The target was a DNA breaking-rejoining protein from Segatella salivae, possibly a single domain of it.

Target sequence: MNKYILQKSSTRPNGWVLTDRENGIVITFDEGLFNESQNVTPLEDVSHTPQELARIMREMGEWVARYHGAICFKDTFVFEFSEDESELHLVRTKPPRWRLVLNRGEFDNIKLATSLRKAAEFLTKKVR

Starting nanobody, numbered sequentially: EVQLVESGGGLVQAGGSLRLSCVASGINVEDAILAWYRQPPGNERDWVATILLDWTRYADSVKGRFTVSRDNAKNTLYLQMNSLEPEDTATYYCWDLLNKIWGQGTLVTVSS

The two are predicted to dock like this:
Amino acid sequence: MNKYILQKSSTRPNGWVLTDRENGIVITFDEGLFNESQNVTPLEDVSHTPQELARIMREMGEWVARYHGAICFKDTFVFEFSEDESELHLVRTKPPRWRLVLNRGEFDNIKLATSLRKAAEFLTKKVR
Amino acid sequence: EVQLVESGGGLVQAGGSLRLSCVASGINVEDAILAWYRQPPGNERDWVATILLDWTRYADSVKGRFTVSRDNAKNTLYLQMNSLEPEDTATYYCWDLLNKIWGQGTLVTVSS
């Protein structure tokens, strides 16, 4: 069962809600503005020291950026991993929107370097 | 303009059951993080249960006796209370965690 739940806000069309089920922490943010707009709400009966909360929020931010970076940041291009880590994606977040799968299978540093080279070639092919 | 309106409270004998309702407007209960709290006479509000999508959480004092649920078509949150005890006597409130909105409450009295 997933530690993290990511869902759209029920009343704000560009809002998102990220929940850490194990630590009982909820972060809300606006699409494209994760770092600029997040608010933190602990679930009921949940208490953390400031140091624990900081670690939890850092881990939550790392997870959402890694797998859902396209909804977190205002950049036109972002990289995302599939949740099972088998794929690296280059995502164009503004029209014309698309998703390019750069790597399939188990991931390592060599496959990352290969995927970055493919992305560079894709992005520069019309500049010949 | 989020509003929550509780109903279904009343007098019930120990061992009995009661279902509370919380009708929401201005939000969709399907996507909300909603909770039940209760305030015993002369005491502070205590958390009872929370629902988020299909995930539910309960205070230890009510586990196994209370069940939180919702009906998305009616935009309504429910609290099914079974095996009621006099210590369950309280005003019960629904709460929207993210909008920080309380309902007006509904009184439950459990007699011995």

All structures and binding outcomes described here were computed, not measured.

The first mutant carried isoleucine in place of Asp31, a CDR1 residue that lay against the target's Ser10 and hydrogen-bonded through its backbone to Gln7. Relative to the starting design, the initial incumbent, predicted binding deteriorated sharply. No reliable pose emerged; a branched hydrocarbon may have suited these polar neighbours poorly.

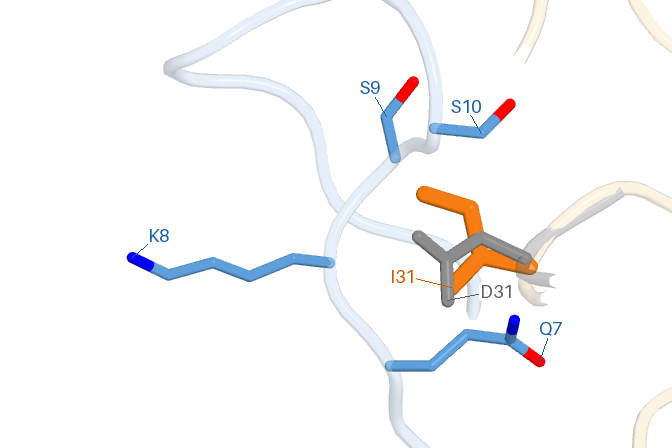
Isoleucine in place of Asp31, overlaid on the earlier pose near target Gln7 to Ser10, with the old side chain gray, the new orange and target residues blue. Each close-up shows one of several predicted models, with close polar atoms joined by dashes; the description keeps to bonds found in a majority of the models.

The next combined tryptophan in place of Ile33 (CDR1), which touched the target's Val26, with phenylalanine in place of Leu52 (CDR2), which touched its Ile5 and Thr19. This mutant was expected to bind far less tightly than the incumbent. It could not be placed with confidence, and either aromatic ring might have crowded a site fitted to an aliphatic side chain.

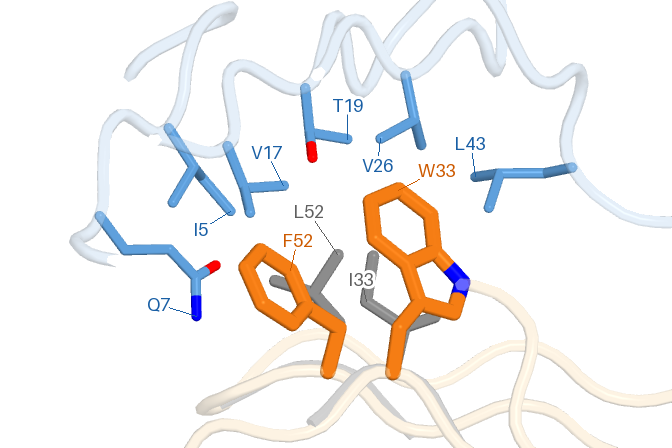
Tryptophan in place of Ile33 and phenylalanine in place of Leu52, overlaid on the earlier pose near target Ile5, Thr19 and Val26.

Histidine in place of Asp31, beside the target's Gln7 and Ser10, was then paired with glutamine in place of Trp55, a CDR2 residue resting on the target's Arg21 and Leu43. Predicted affinity was compromised. The pose was uncertain, and although losing the broad indole surface was a plausible cause, the edits could not be separated.

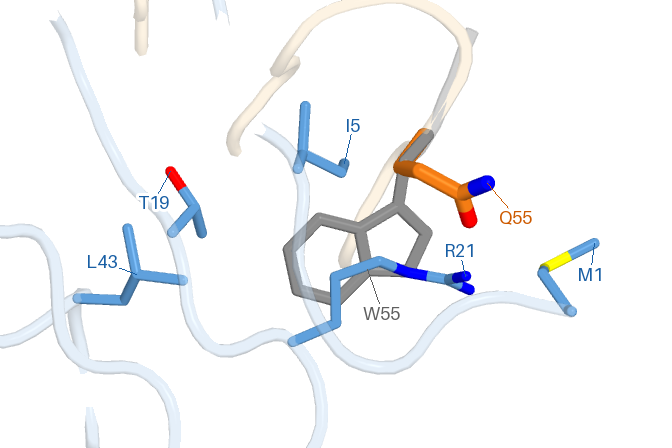
Glutamine in place of Trp55, overlaid on the earlier pose near target Ile5, Arg21 and Leu43.

Arginine was tried in place of Lys100, a CDR3 residue that only grazed the target's Thr41. With this edit, the nanobody became a weaker binder in the prediction. It had no dependable pose, and so marginal a contact did not explain the cost of an exchange that preserved charge.

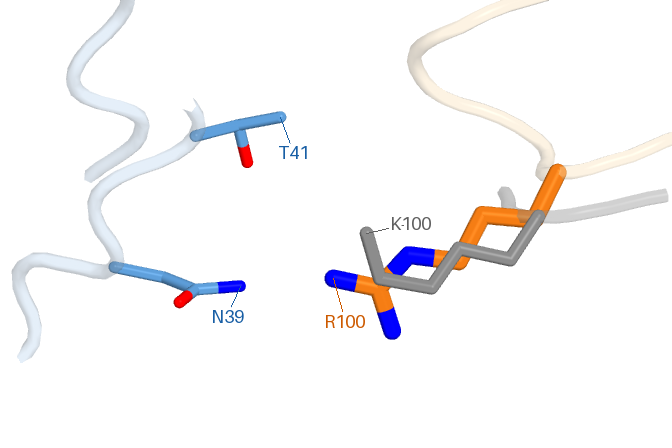
Arginine in place of Lys100, with target Asn39 and Thr41.

Another mutant placed leucine in place of Asp31, again at the contact with the target's Gln7 and Ser10. It behaved computationally as a poorer binder, without a settled pose. Together with isoleucine, it suggested that this polar stretch disfavoured hydrophobic partners.

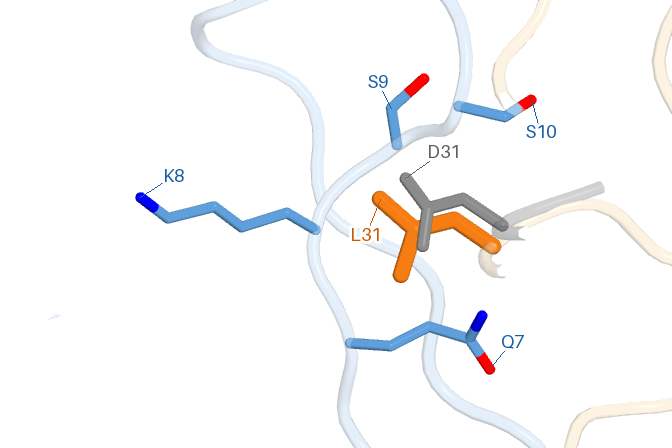
Leucine in place of Asp31, with target Gln7, Lys8, Ser9 and Ser10.

In CDR3, tyrosine in place of Leu98, which sat on the target's Val17 and Thr28, accompanied serine in place of Lys100, at the fringe of its Thr41. Predicted binding fell far below the incumbent's, and no trustworthy pose was found. Tyrosine may have been too bulky for those strand residues, but the serine could also have contributed.

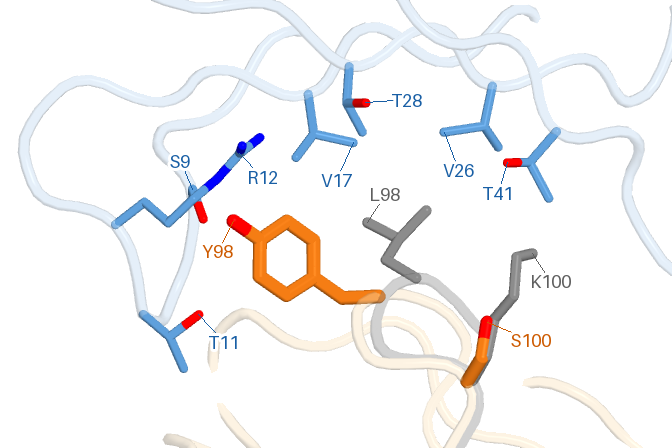
Tyrosine in place of Leu98 and serine in place of Lys100, overlaid on the earlier pose near target Val17, Thr28 and Thr41.

Isoleucine in place of Asn28 (CDR1), which had no consistent target contact, came with serine in place of Leu53 (CDR2), which leaned on the target's Gln7. The mutant was expected to bind more tightly and became the incumbent, carrying both edits forward. Ile28 brushed the target's Ser10, while Ser53 met its Ile5. A smaller residue at 53 may have let CDR2 settle closer, though neither edit was tested alone.

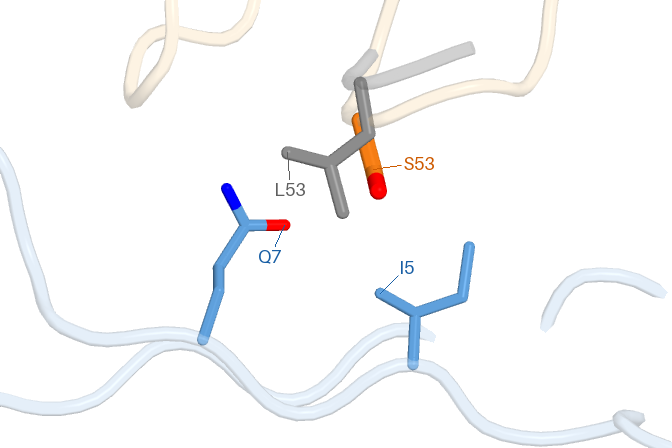
Serine in place of Leu53, with target Ile5 and Gln7.

Serine was next put in place of Ile28, which had only that light contact with the target's Ser10. Predicted affinity was essentially unaltered, and the incumbent kept its isoleucine. Serine brushed the same target residue, suggesting that the side chain at this position mattered little.

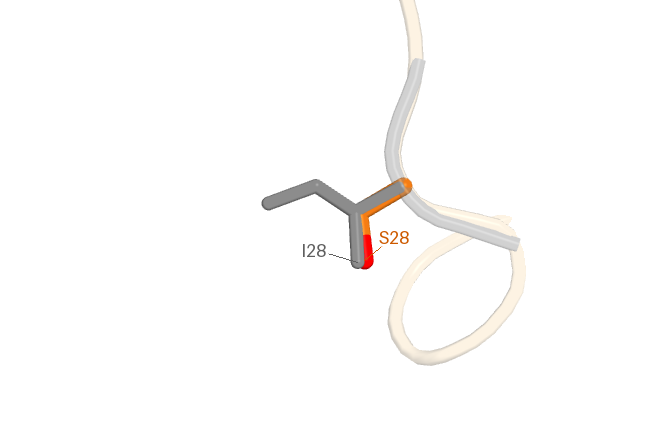
Serine in place of Ile28, with no target residue near enough to be drawn.

Aspartate was introduced in place of Ala32, another CDR1 residue just within reach of the target's Ser10. The nanobody became a weaker binder in the model. Asp32 made the same faint contact, but the binder's Leu98 lost its hold on the target's Thr28. A larger residue, here a charged one with no evident partner, may have disturbed the neighbouring loops.

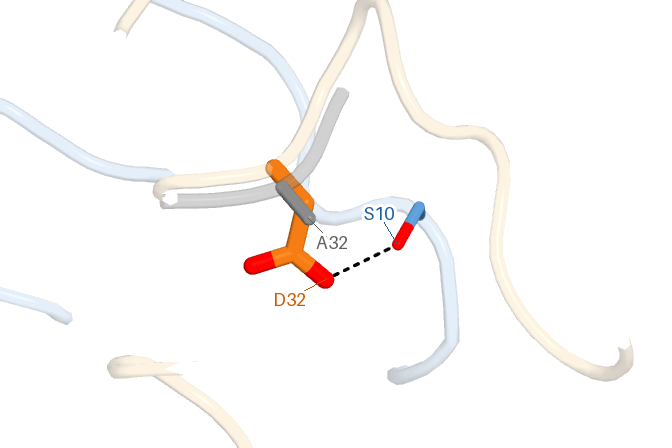
Aspartate in place of Ala32, with target Ser10.

Glutamine in place of Trp55 was then examined alone; in the incumbent, the tryptophan covered the target's Ile5, Arg21 and Leu43. The mutant was modelled as a severely compromised binder with no credible pose. A flexible amide probably could not replace a large ring spanning two aliphatic side chains and an arginine.

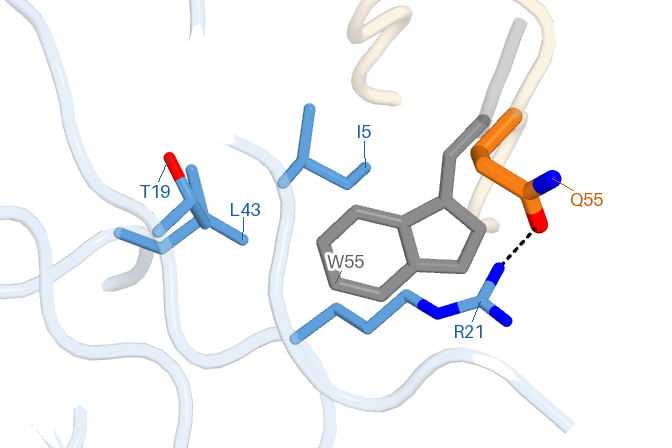
Glutamine in place of Trp55, with target Ile5, Thr19, Arg21 and Leu43.

Two CDR2 edits followed: glutamate in place of Leu52, which contacted the target's Ile5 and Thr19, and lysine in place of Arg57. That arginine lay along the target's Leu43 and held Glu44 by both a salt bridge and a hydrogen bond to its backbone. Predicted binding deteriorated greatly, leaving the pose unresolved. Burying a carboxylate beside the target's Ile5 could have been costly, as could losing arginine's multiple hydrogen-bond donors.

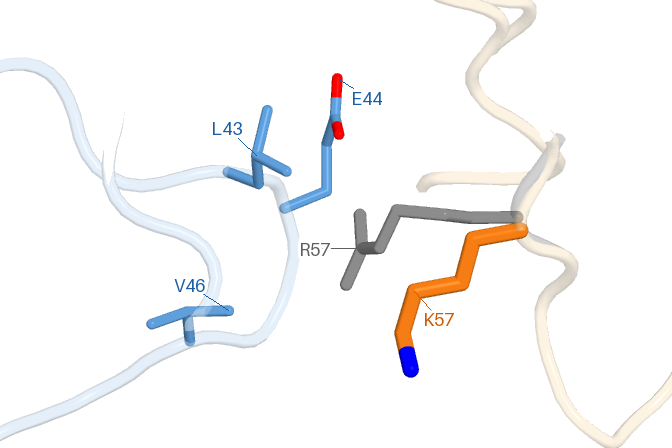
Lysine in place of Arg57, overlaid on the earlier pose near target Leu43, Glu44 and Val46.

One mutant carried tyrosine both in place of Ala32, at the edge of the target's Ser10, and in place of Trp55, over its Ile5, Arg21 and Leu43. It was expected to bind much less tightly than the incumbent, and its placement was unreliable. Crowding at 32 or reduced coverage at 55 would each fit the earlier single edits.

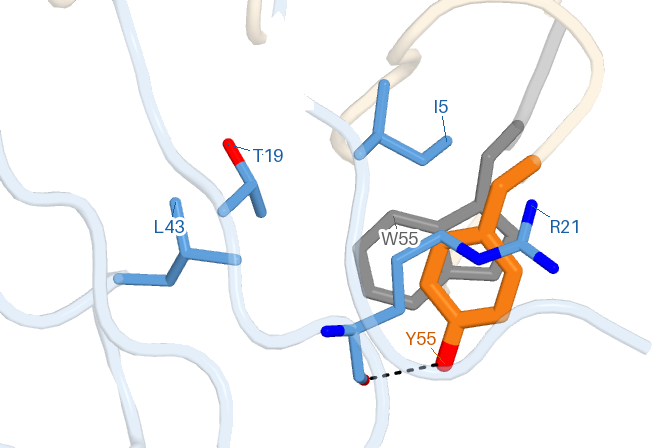
Tyrosine in place of Trp55, with target Ile5, Thr19, Arg21 and Leu43.

Asparagine was tested in place of Asp31, which still touched the target's Ser10 and bonded through its backbone to Gln7. Predicted affinity improved, and this mutant became the incumbent. Asn31 lay against the target's Lys8 and Ser10 and hydrogen-bonded to the backbone of Ser9. Elsewhere, the binder's Ile28 formed a backbone-to-backbone hydrogen bond with target Ser10, and its Leu98 reached target Thr41. Contact with the target's Thr11 passed from the binder's Asn99 to Ile27. The amide apparently kept aspartate's size and polarity, which isoleucine, leucine and histidine had not matched, while adding a hydrogen-bond donor.

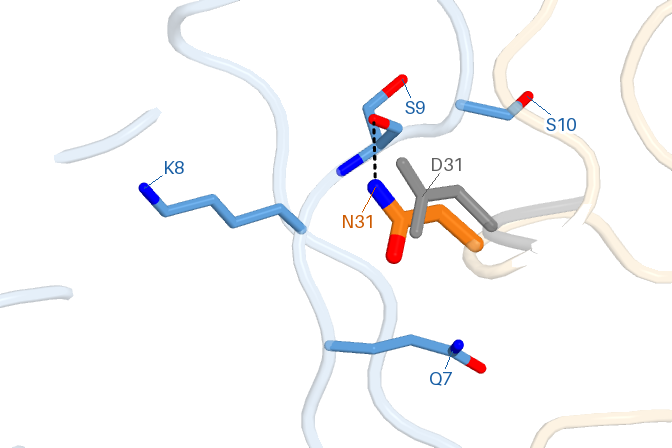
Asparagine in place of Asp31, with target Gln7, Lys8, Ser9 and Ser10.

Threonine was then put in place of Ile27, the CDR1 residue now resting on the target's Thr11. The nanobody became a tighter binder in the prediction, and the edit joined the incumbent. Thr27 hydrogen-bonded to the target's Ser10, although the binder's Asn31 lost its bond to the target's Ser9 backbone. A hydroxyl on a similarly branched side chain seemed better suited to this polar loop.

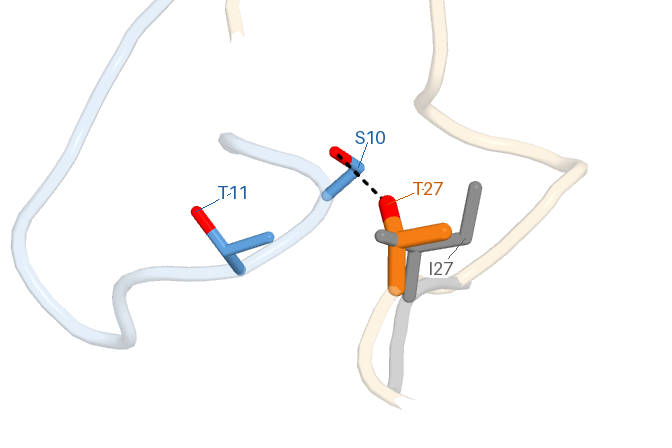
Threonine in place of Ile27, with target Ser10 and Thr11.

Phenylalanine was introduced in place of Glu30, a CDR1 residue that scarcely reached the target's Gln7. The mutant was computed to be a far poorer binder and had no well-defined pose. That slight contact did not account for so large a loss.

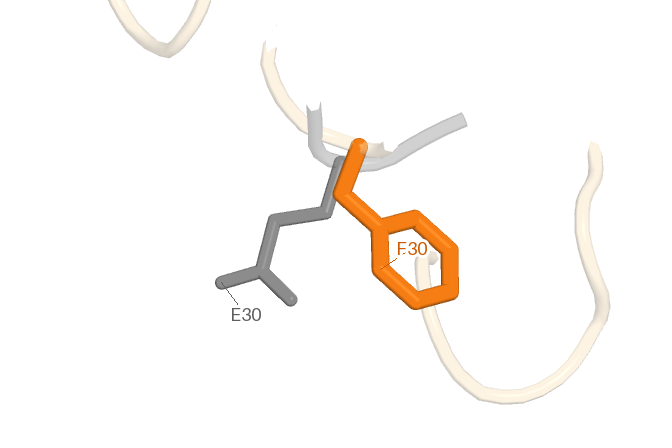
Phenylalanine in place of Glu30, overlaid on the earlier pose, with no target residue near enough to be drawn.

Tyrosine was tried in place of Leu97, which sat in CDR3 against the target's Thr41. Relative to the incumbent, predicted binding dropped steeply. With no convincing pose to inspect, the cause could only be inferred: a long, rigid ring may not have fitted where leucine had.

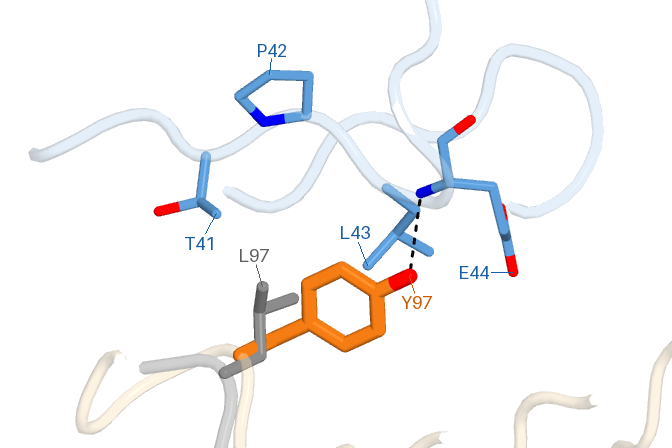
Tyrosine in place of Leu97, with target Thr41, Pro42, Leu43 and Glu44.

The best design overall therefore carried threonine in place of Ile27, isoleucine in place of Asn28, asparagine in place of Asp31 and serine in place of Leu53. It was predicted to bind far better than the starting nanobody, with moderate confidence in the modelled interface.

Final sequence: EVQLVESGGGLVQAGGSLRLSCVASGTIVENAILAWYRQPPGNERDWVATILSDWTRYADSVKGRFTVSRDNAKNTLYLQMNSLEPEDTATYYCWDLLNKIWGQGTLVTVSS

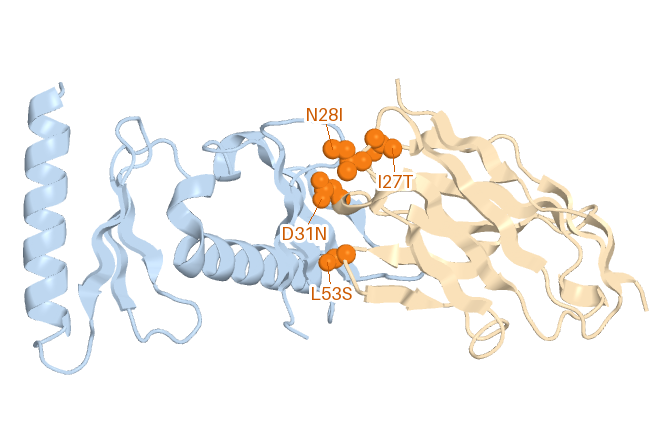
The final complex, with the target pale blue, the binder pale orange and the side chains differing from the start as orange spheres.

Against the target's Gln7 to Ser10, the predictions favoured compact polar residues in CDR1: threonine at binder position 27 and asparagine at 31, supported by backbone hydrogen bonds from 28 and 31. Position 28 accepted isoleucine or serine, while 32 fared best as alanine. On the target's strands, the favoured design kept aliphatic side chains, with Ile33 on target Val26, Leu52 on Ile5 and Thr19, Leu97 on Thr41, and Leu98 on Val17, Val26, Thr28 and Thr41. A small serine at binder position 53 also fitted beside target Ile5.

The predictions further favoured keeping the binder's Trp55 over target Arg21 and Leu43, and its Arg57 paired with target Glu44. The binder's Thr50 also hydrogen-bonded to that glutamate, and its framework Trp47 lay against target Glu44 and Asp45, though neither binder residue was varied. The changes to avoid were hydrophobic residues at binder position 31, aspartate at 32, glutamine at 55, arginine at 100 and new aromatic rings. Every mutant that introduced such a ring was predicted to bind worse, although only those at 30 and 97 were tested in isolation.